# Meeting a Mixed Surface: A Minibinder on Phosphoribosyl-AMP Cyclohydrolase

Phosphoribosyl-AMP cyclohydrolase, a bacterial enzyme of histidine biosynthesis, presented a binder with a mixed problem. The chosen site joined a helix, a strand and nearby loops. Oily side chains sat among acids and lysines, so a binder had to bury greasy surface without leaving charges badly matched. Every structure and outcome here was computed, not measured: models generated the interfaces, and scoring them gave the predicted effects on binding.

Target sequence: MKFSIDFLKGKGLVPAIIQDYQTGDVYMLGYMNEESLQKTLETGWVYFYSRSRQKLWMKGEESGNKLKVKEIYSDCDNDSILVKVELIGTNVCHVGNKSCFYDKLESNI

On the target's helix, Leu37 and Leu41 offered greasy surface, flanked by Glu34, Gln38 and Glu42. On its strand, Lys68 and Lys70 alternated with Val69 and Glu71, leading to Ile72. Phe3 lay in a loop close by.

The binder was a 71-residue minibinder whose first two helices made the modelled contacts.

Starting design: DDEWMFAAIRRAARRIRRAVPTRQFLNIAIYLRNQAWRVRDATRGLSPAEQRRRISRVIRTILREEAGISN

Folding the sequences together gives this model.
Amino acid sequence: MKFSIDFLKGKGLVPAIIQDYQTGDVYMLGYMNEESLQKTLETGWVYFYSRSRQKLWMKGEESGNKLKVKEIYSDCDNDSILVKVELIGTNVCHVGNKSCFYDKLESNI
Amino acid sequence: DDEWMFAAIRRAARRIRRAVPTRQFLNIAIYLRNQAWRVRDATRGLSPAEQRRRISRVIRTILREEAGISN
């Protein structure tokens, strides 16, 4: 198996879509650099990179709503990844929702 | 169970991390993780002991063939 995650297109970052391994629910989108992806693979917990804080962070380390990694896929251009996870805890979103994607955009008719 | 899988995959990833450069680590660790979970899913009908034996075999094979790691 040969592929390489393309961190260069995103200036050292790749978007990472977080999806429930069993249900397919999309929980959130975050960003990883090479080091945070390496840490994610080494530990089995999802680590993101925060540009504003200039550091790695483990999703849910403080709250306990951690993301346990099952499988990881890249897209066909290798410039984004899909991380299939088990949610440990009840919610991913800081405002208490299970997913960060909870508001549906609607057109007025 | 899933805790055994988590520990087994984590141990394998750390061995790969020590054995190969980062680019190779990312590729091999992703492949190993996905194959281990695929075998786990494909063997749900087997006893836990037989399932673990098959998963351990695929991990060991990948470690040897992709990372040059002997048992």

In this design, the binder's Asp2 and Glu3 paired with the target's Lys70 and Lys68, while its Arg17 paired with Glu42. Binder residues Phe25, Leu26, Ala29 and Ile30 covered the greasy helix. Arg33, Asn34 and Trp37 ran along the strand, each with a hydrogen bond to its backbone. This was the first running best.

## The middle of the binder's second helix

The first step was the mutation Ile30Tyr, and it ranked lower than the running best, which stayed in place. Ile30 had packed against the target's Leu41 and Ile72. Tyr30 kept both and added Tyr73, while the binder's Ala29 lost its packing on Leu41. Perhaps the larger, more polar side chain suited this greasy spot less well, despite the added contact.

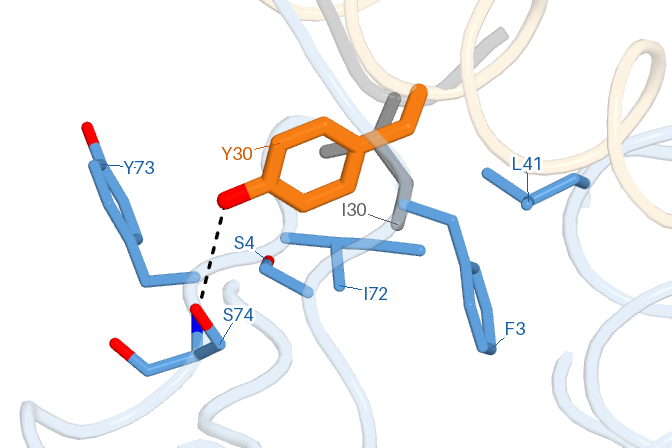
Close-up of Ile30Tyr, with the old side chain gray, the new one orange and the target's Phe3, Ser4, Leu41, Ile72, Tyr73 and Ser74 blue. The close-ups each come from a single predicted structure, whose polar contacts are dashed; the text follows the consensus of the predictions, so the two can differ.

Next came Arg23Asp, near the start of the same helix. Predicted binding was about unchanged, and the running best was kept. Arg23 had only grazed the target's Ser4, and Asp23 made no steady contact. With so little at stake on the target, even a reversal of charge may have mattered little.

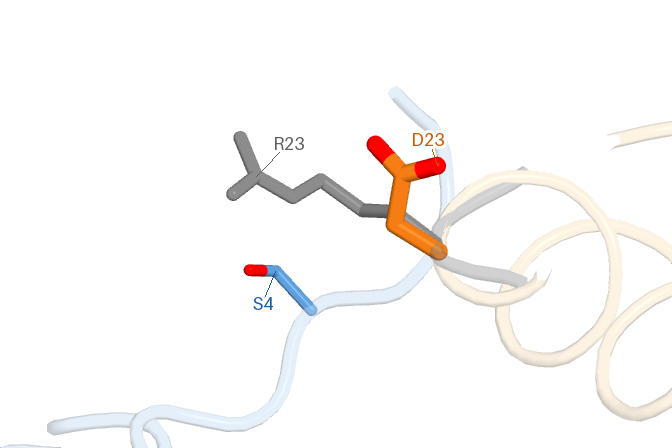
Close-up of Arg23Asp, with the target's Ser4 drawn.

## The first helix, beside the lysines and Leu41

The third step was Phe6His on the first helix. It ranked higher and became the running best. Phe6 had packed on the target's Gly44, Trp45 and Lys68; His6 sat against Lys68 and Lys70 instead. Elsewhere, the binder's Arg33 gained a hydrogen bond to the backbone of Lys70. A plausible reading is that a polar ring suited the neighbourhood of two lysines better than a purely greasy one.

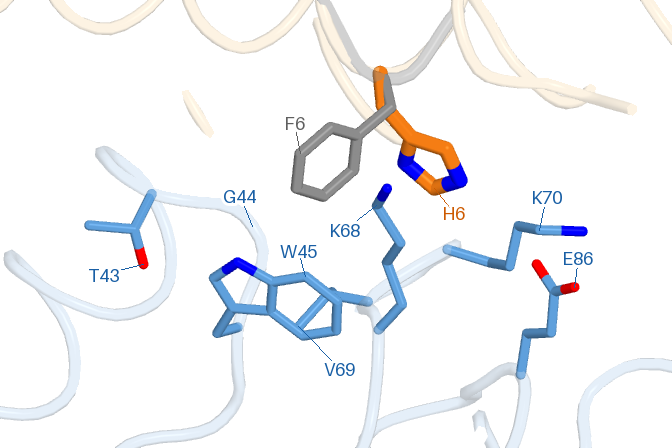
Close-up of Phe6His, with the target's Thr43, Gly44, Trp45, Lys68, Val69, Lys70 and Glu86 drawn.

Ala13Lys followed, further along that helix. It ranked much lower, so the His6 design remained the running best. Ala13 had lightly touched the target's Leu41 and Glu42. With Lys13, the model no longer settled on a trustworthy pose. The nearby acid might have welcomed a positive charge, but the likelier issue was size, since lysine is far longer than alanine.

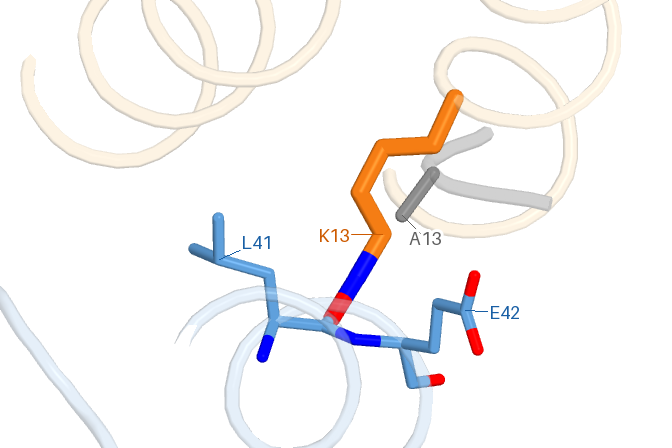
Close-up of Ala13Lys, with the target's Leu41 and Glu42 drawn.

## The third helix and the aromatic over the target helix

Glu65Arg changed a residue on the third helix. Predicted binding was improved, and the mutation was carried forward alongside His6. Neither Glu65 nor Arg65 had a steady contact with the target, so the contacts do not explain the gain.

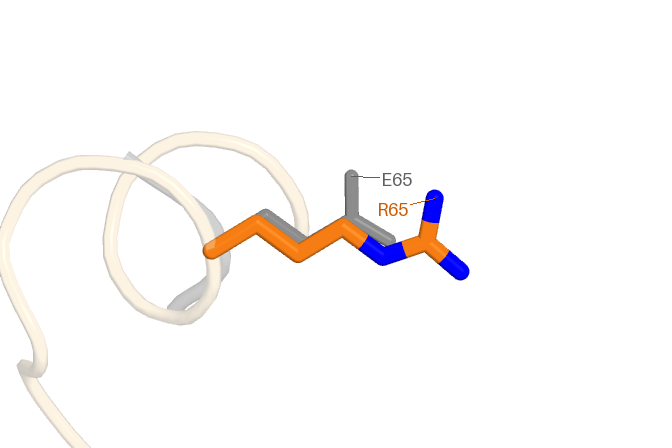
Close-up of Glu65Arg, where no target residue is close enough to be drawn.

Phe25Leu returned to the second helix, and predicted binding was sharply reduced; the running best did not change. Phe25 had packed across the target's Gln38, Leu41 and Glu42, whereas Leu25 only brushed Gln38. Other contacts shifted too: the binder's His6 lost Lys70 and its Arg10 lost Thr43, though Arg38 gained a salt bridge with Glu71. The smaller side chain, lacking a ring, probably covered too little of the target helix.

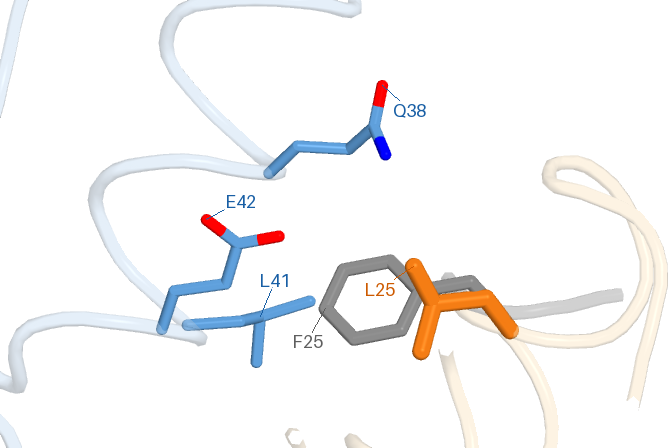
Close-up of Phe25Leu, with the target's Gln38, Leu41 and Glu42 drawn.

With Val58Thr, back on the third helix, predicted binding was essentially unchanged, and the running best stood. Neither side chain met the target steadily. The binder's Arg17 did gain a hydrogen bond to the target's Gln38, with no clear benefit in the ranking.

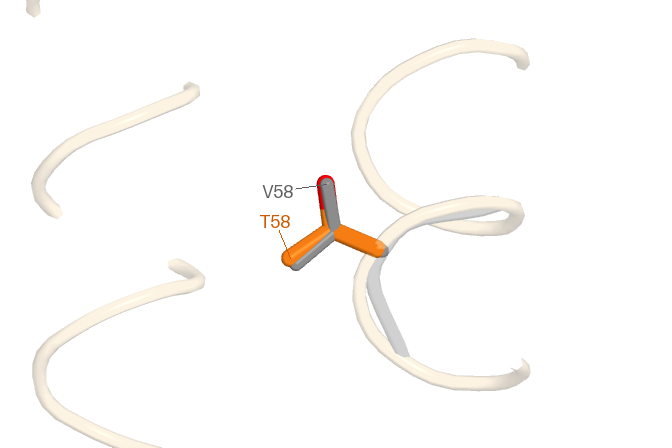
Close-up of Val58Thr, where no target residue is close enough to be drawn.

## Along the target's strand

Val39Ala, toward the end of the second helix, ranked about level with the running best and was not adopted. Position 39 had no steady target contact before or after. The binder's Thr22 lost a hydrogen bond to the target's Gln38, apparently at little cost.

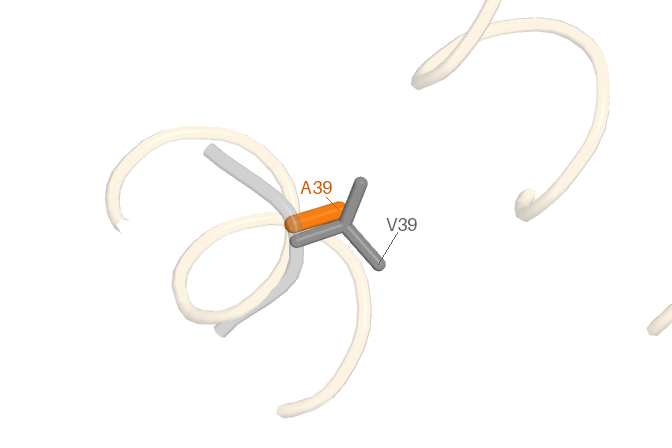
Close-up of Val39Ala, where no target residue is close enough to be drawn.

Then came Arg33Val, in the stretch of helix facing the strand. It ranked far lower, and the running best was retained. Arg33 had packed on the target's Val69 and Lys70 and hydrogen-bonded to the backbone of both. Val33 merely skimmed the area. Valine's short, nonpolar side chain cannot form such hydrogen bonds, which probably accounts for much of the loss.

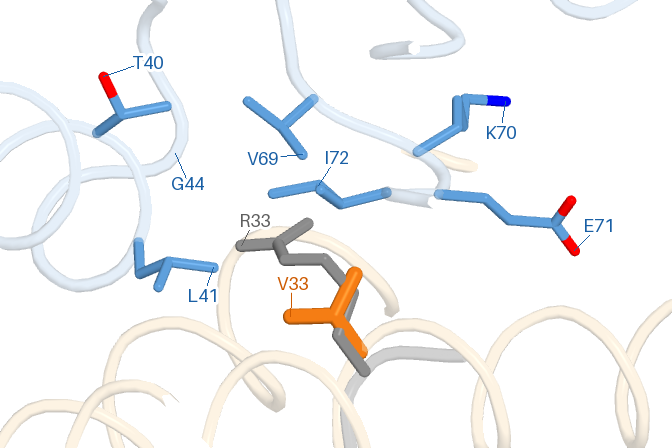
Close-up of Arg33Val, with the target's Thr40, Leu41, Gly44, Val69, Lys70, Glu71 and Ile72 drawn.

The following step revisited the first helix with His6Ile. Predicted binding was greatly reduced, leaving His6 in the running best. His6 had packed on the target's Lys68 and Lys70; Ile6 kept only Lys68. The binder's Arg33 also lost its hydrogen bond to the backbone of Lys70. As with the earlier change from phenylalanine, the likely reason is that a purely greasy side chain was a poorer match for the lysines.

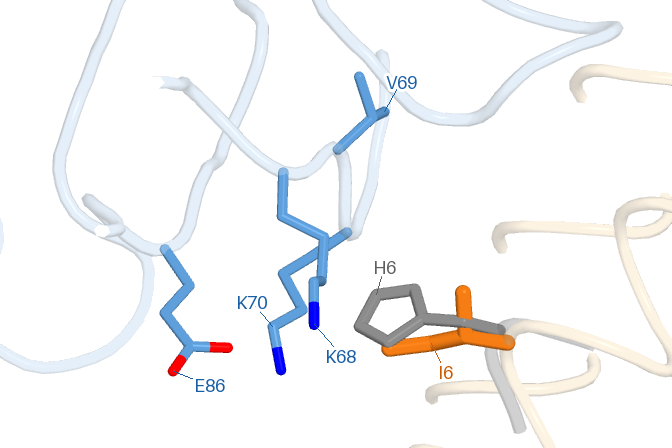
Close-up of His6Ile, with the target's Lys68, Val69, Lys70 and Glu86 drawn.

Asn34Lys was tried beside Arg33, and it ranked far below the running best, which went forward unaltered. Asn34 had packed on the target's Glu71 and hydrogen-bonded to the backbone of Ile72. For Lys34, the model offered no pose worth relying on. Although lysine's charge could in principle have suited Glu71, its longer side chain may not have fitted where compact asparagine did.

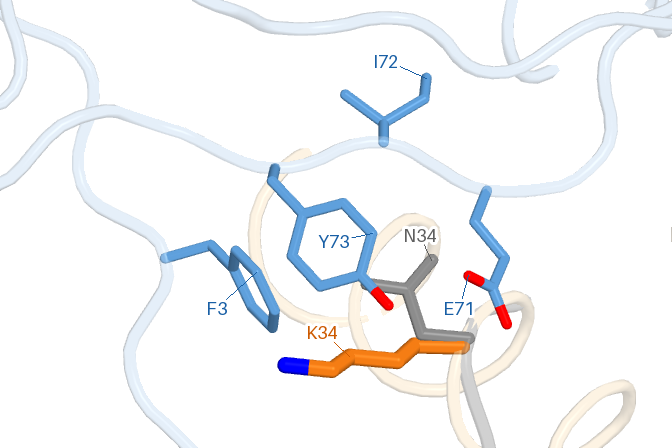
Close-up of Asn34Lys, with the variant laid onto the earlier design's pose and the target's Phe3, Glu71, Ile72 and Tyr73 drawn.

## Around Leu41 and the target's N-terminal segment

Ala13Leu put a different side chain where lysine had been tried. It ranked lower, and alanine stayed in the running best. Leu13 only grazed the target's Leu41. Around it, the binder's Glu3 lost its salt bridge with Lys68 and His6 lost Lys70, while Arg33 picked up contact with Leu41. Since the greasy and the charged replacement both fared worse, limited room is the simplest inference.

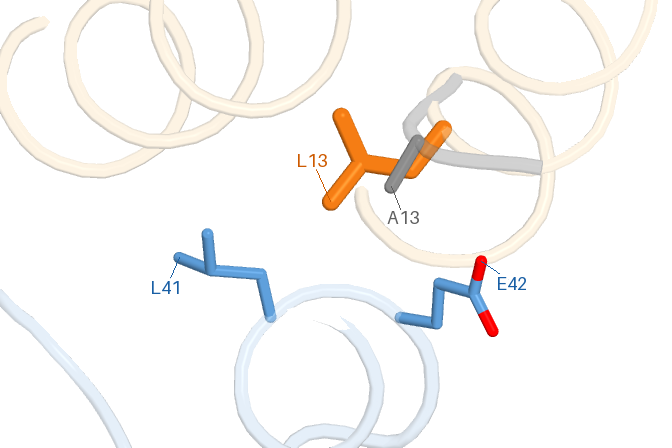
Close-up of Ala13Leu, with the target's Leu41 and Glu42 drawn.

Arg23Leu reopened the position where aspartate had been tested. Predicted binding was strongly reduced, and Arg23 was kept. In the running best, Arg23 had no steady target contact; with Leu23, no dependable pose emerged. An oily side chain with no greasy partner on the target may have been a liability here.

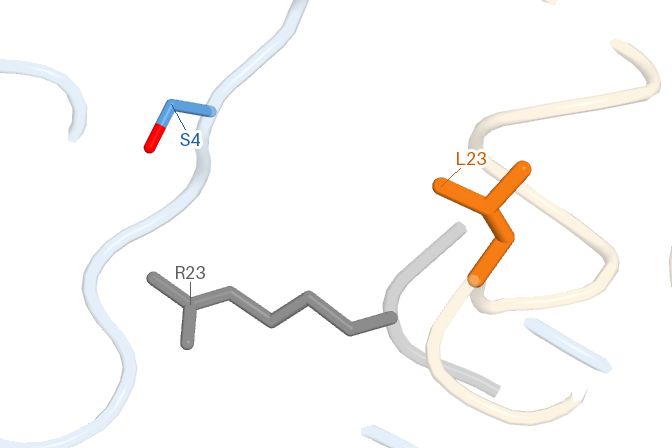
Close-up of Arg23Leu, with the variant laid onto the earlier design's pose and the target's Ser4 drawn.

Tyr31Ile, also on the second helix, left predicted binding roughly unchanged, and the running best stayed as it was. Tyr31 had no steady contact in that design, while Ile31 packed on the target's Met1. Meanwhile, the binder's Arg10 lost its packing on Thr43. The small gain and loss may have offset each other.

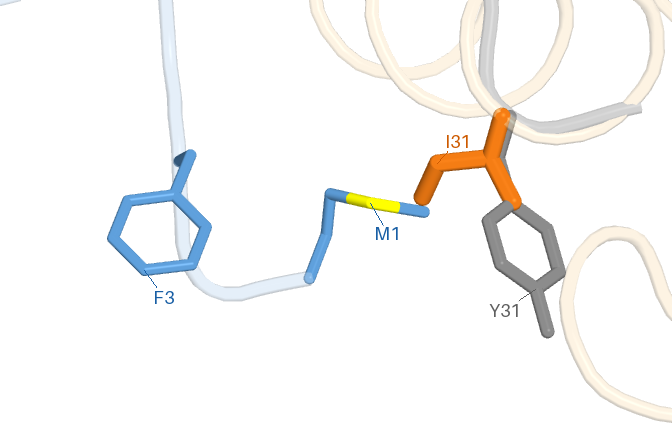
Close-up of Tyr31Ile, with the target's Met1 and Phe3 drawn.

Arg23Phe placed an aromatic at position 23. It ranked far lower, and the running best again kept its arginine. As with leucine, the model found no convincing pose. The shared feature was a greasy side chain, which fits the same inference: this position favored polarity.

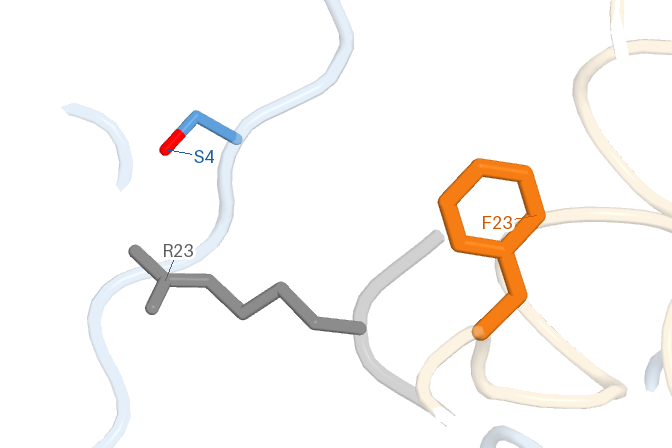
Close-up of Arg23Phe, with the variant laid onto the earlier design's pose and the target's Ser4 drawn.

Ile30Met came back to the greasy spot where tyrosine had been tried. Its rank was about the same, so isoleucine remained. Both Ile30 and Met30 packed on the target's Phe3, Leu41 and Ile72. Methionine is also nonpolar and of similar size, which probably explains the tolerance.

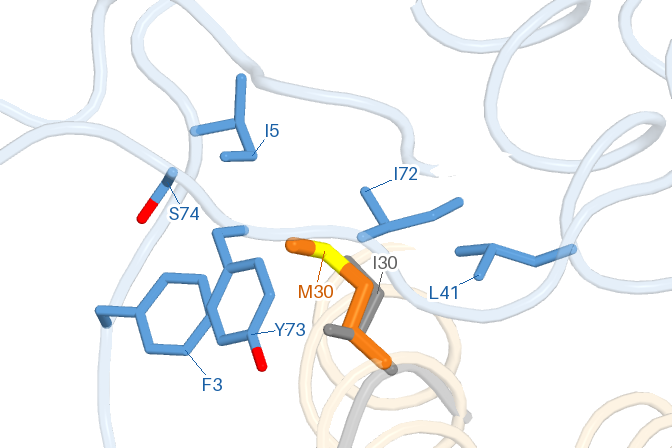
Close-up of Ile30Met, with the target's Phe3, Ile5, Leu41, Ile72, Tyr73 and Ser74 drawn.

The overall best was therefore the starting design with Phe6His and Glu65Arg. It ranked higher than the start, with a confidently predicted interface.

Final design: DDEWMHAAIRRAARRIRRAVPTRQFLNIAIYLRNQAWRVRDATRGLSPAEQRRRISRVIRTILRREAGISN

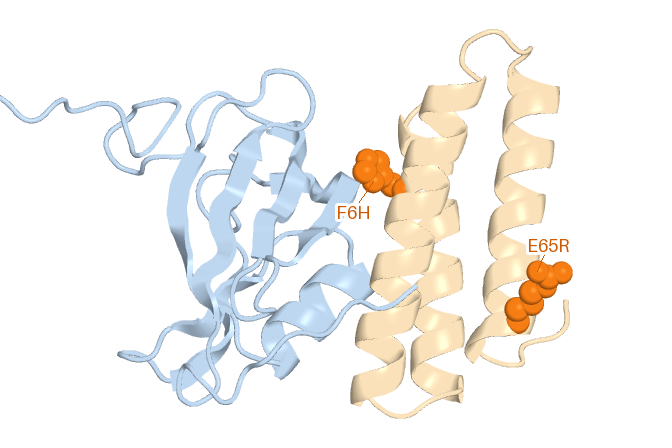
The whole final complex, with the target pale blue, the binder pale orange and the side chains that differ from the start shown as orange spheres.

## What this target wants from a binder

The predictions favor a second helix that carries most of the interface. Position 25 calls for a broad aromatic over the target's Gln38, Leu41 and Glu42; leucine was a poor substitute. Position 30 wants a nonpolar side chain against Leu41 and Ile72, with isoleucine and methionine about equal and tyrosine worse. At 33, arginine's reach and hydrogen bonds to the strand's backbone seem valuable, and at 34 compact, polar asparagine outranked lysine.

On the first helix, position 6 favors histidine beside Lys68 and Lys70, over both phenylalanine and isoleucine. Position 13 is best kept small, near Leu41 and Glu42. The acids at 2 and 3 and the arginine at 17 match charges on the target, while Trp37 lies along the strand; these look sensible to keep, but none was tested.

Away from the main contacts, position 23 tolerated aspartate but not leucine or phenylalanine, so greasy side chains are best avoided there. Positions 31, 39 and 58 accepted the single changes tried. Arginine at 65 was favored for reasons the contacts do not reveal, so it is a result to remember, not yet a rule.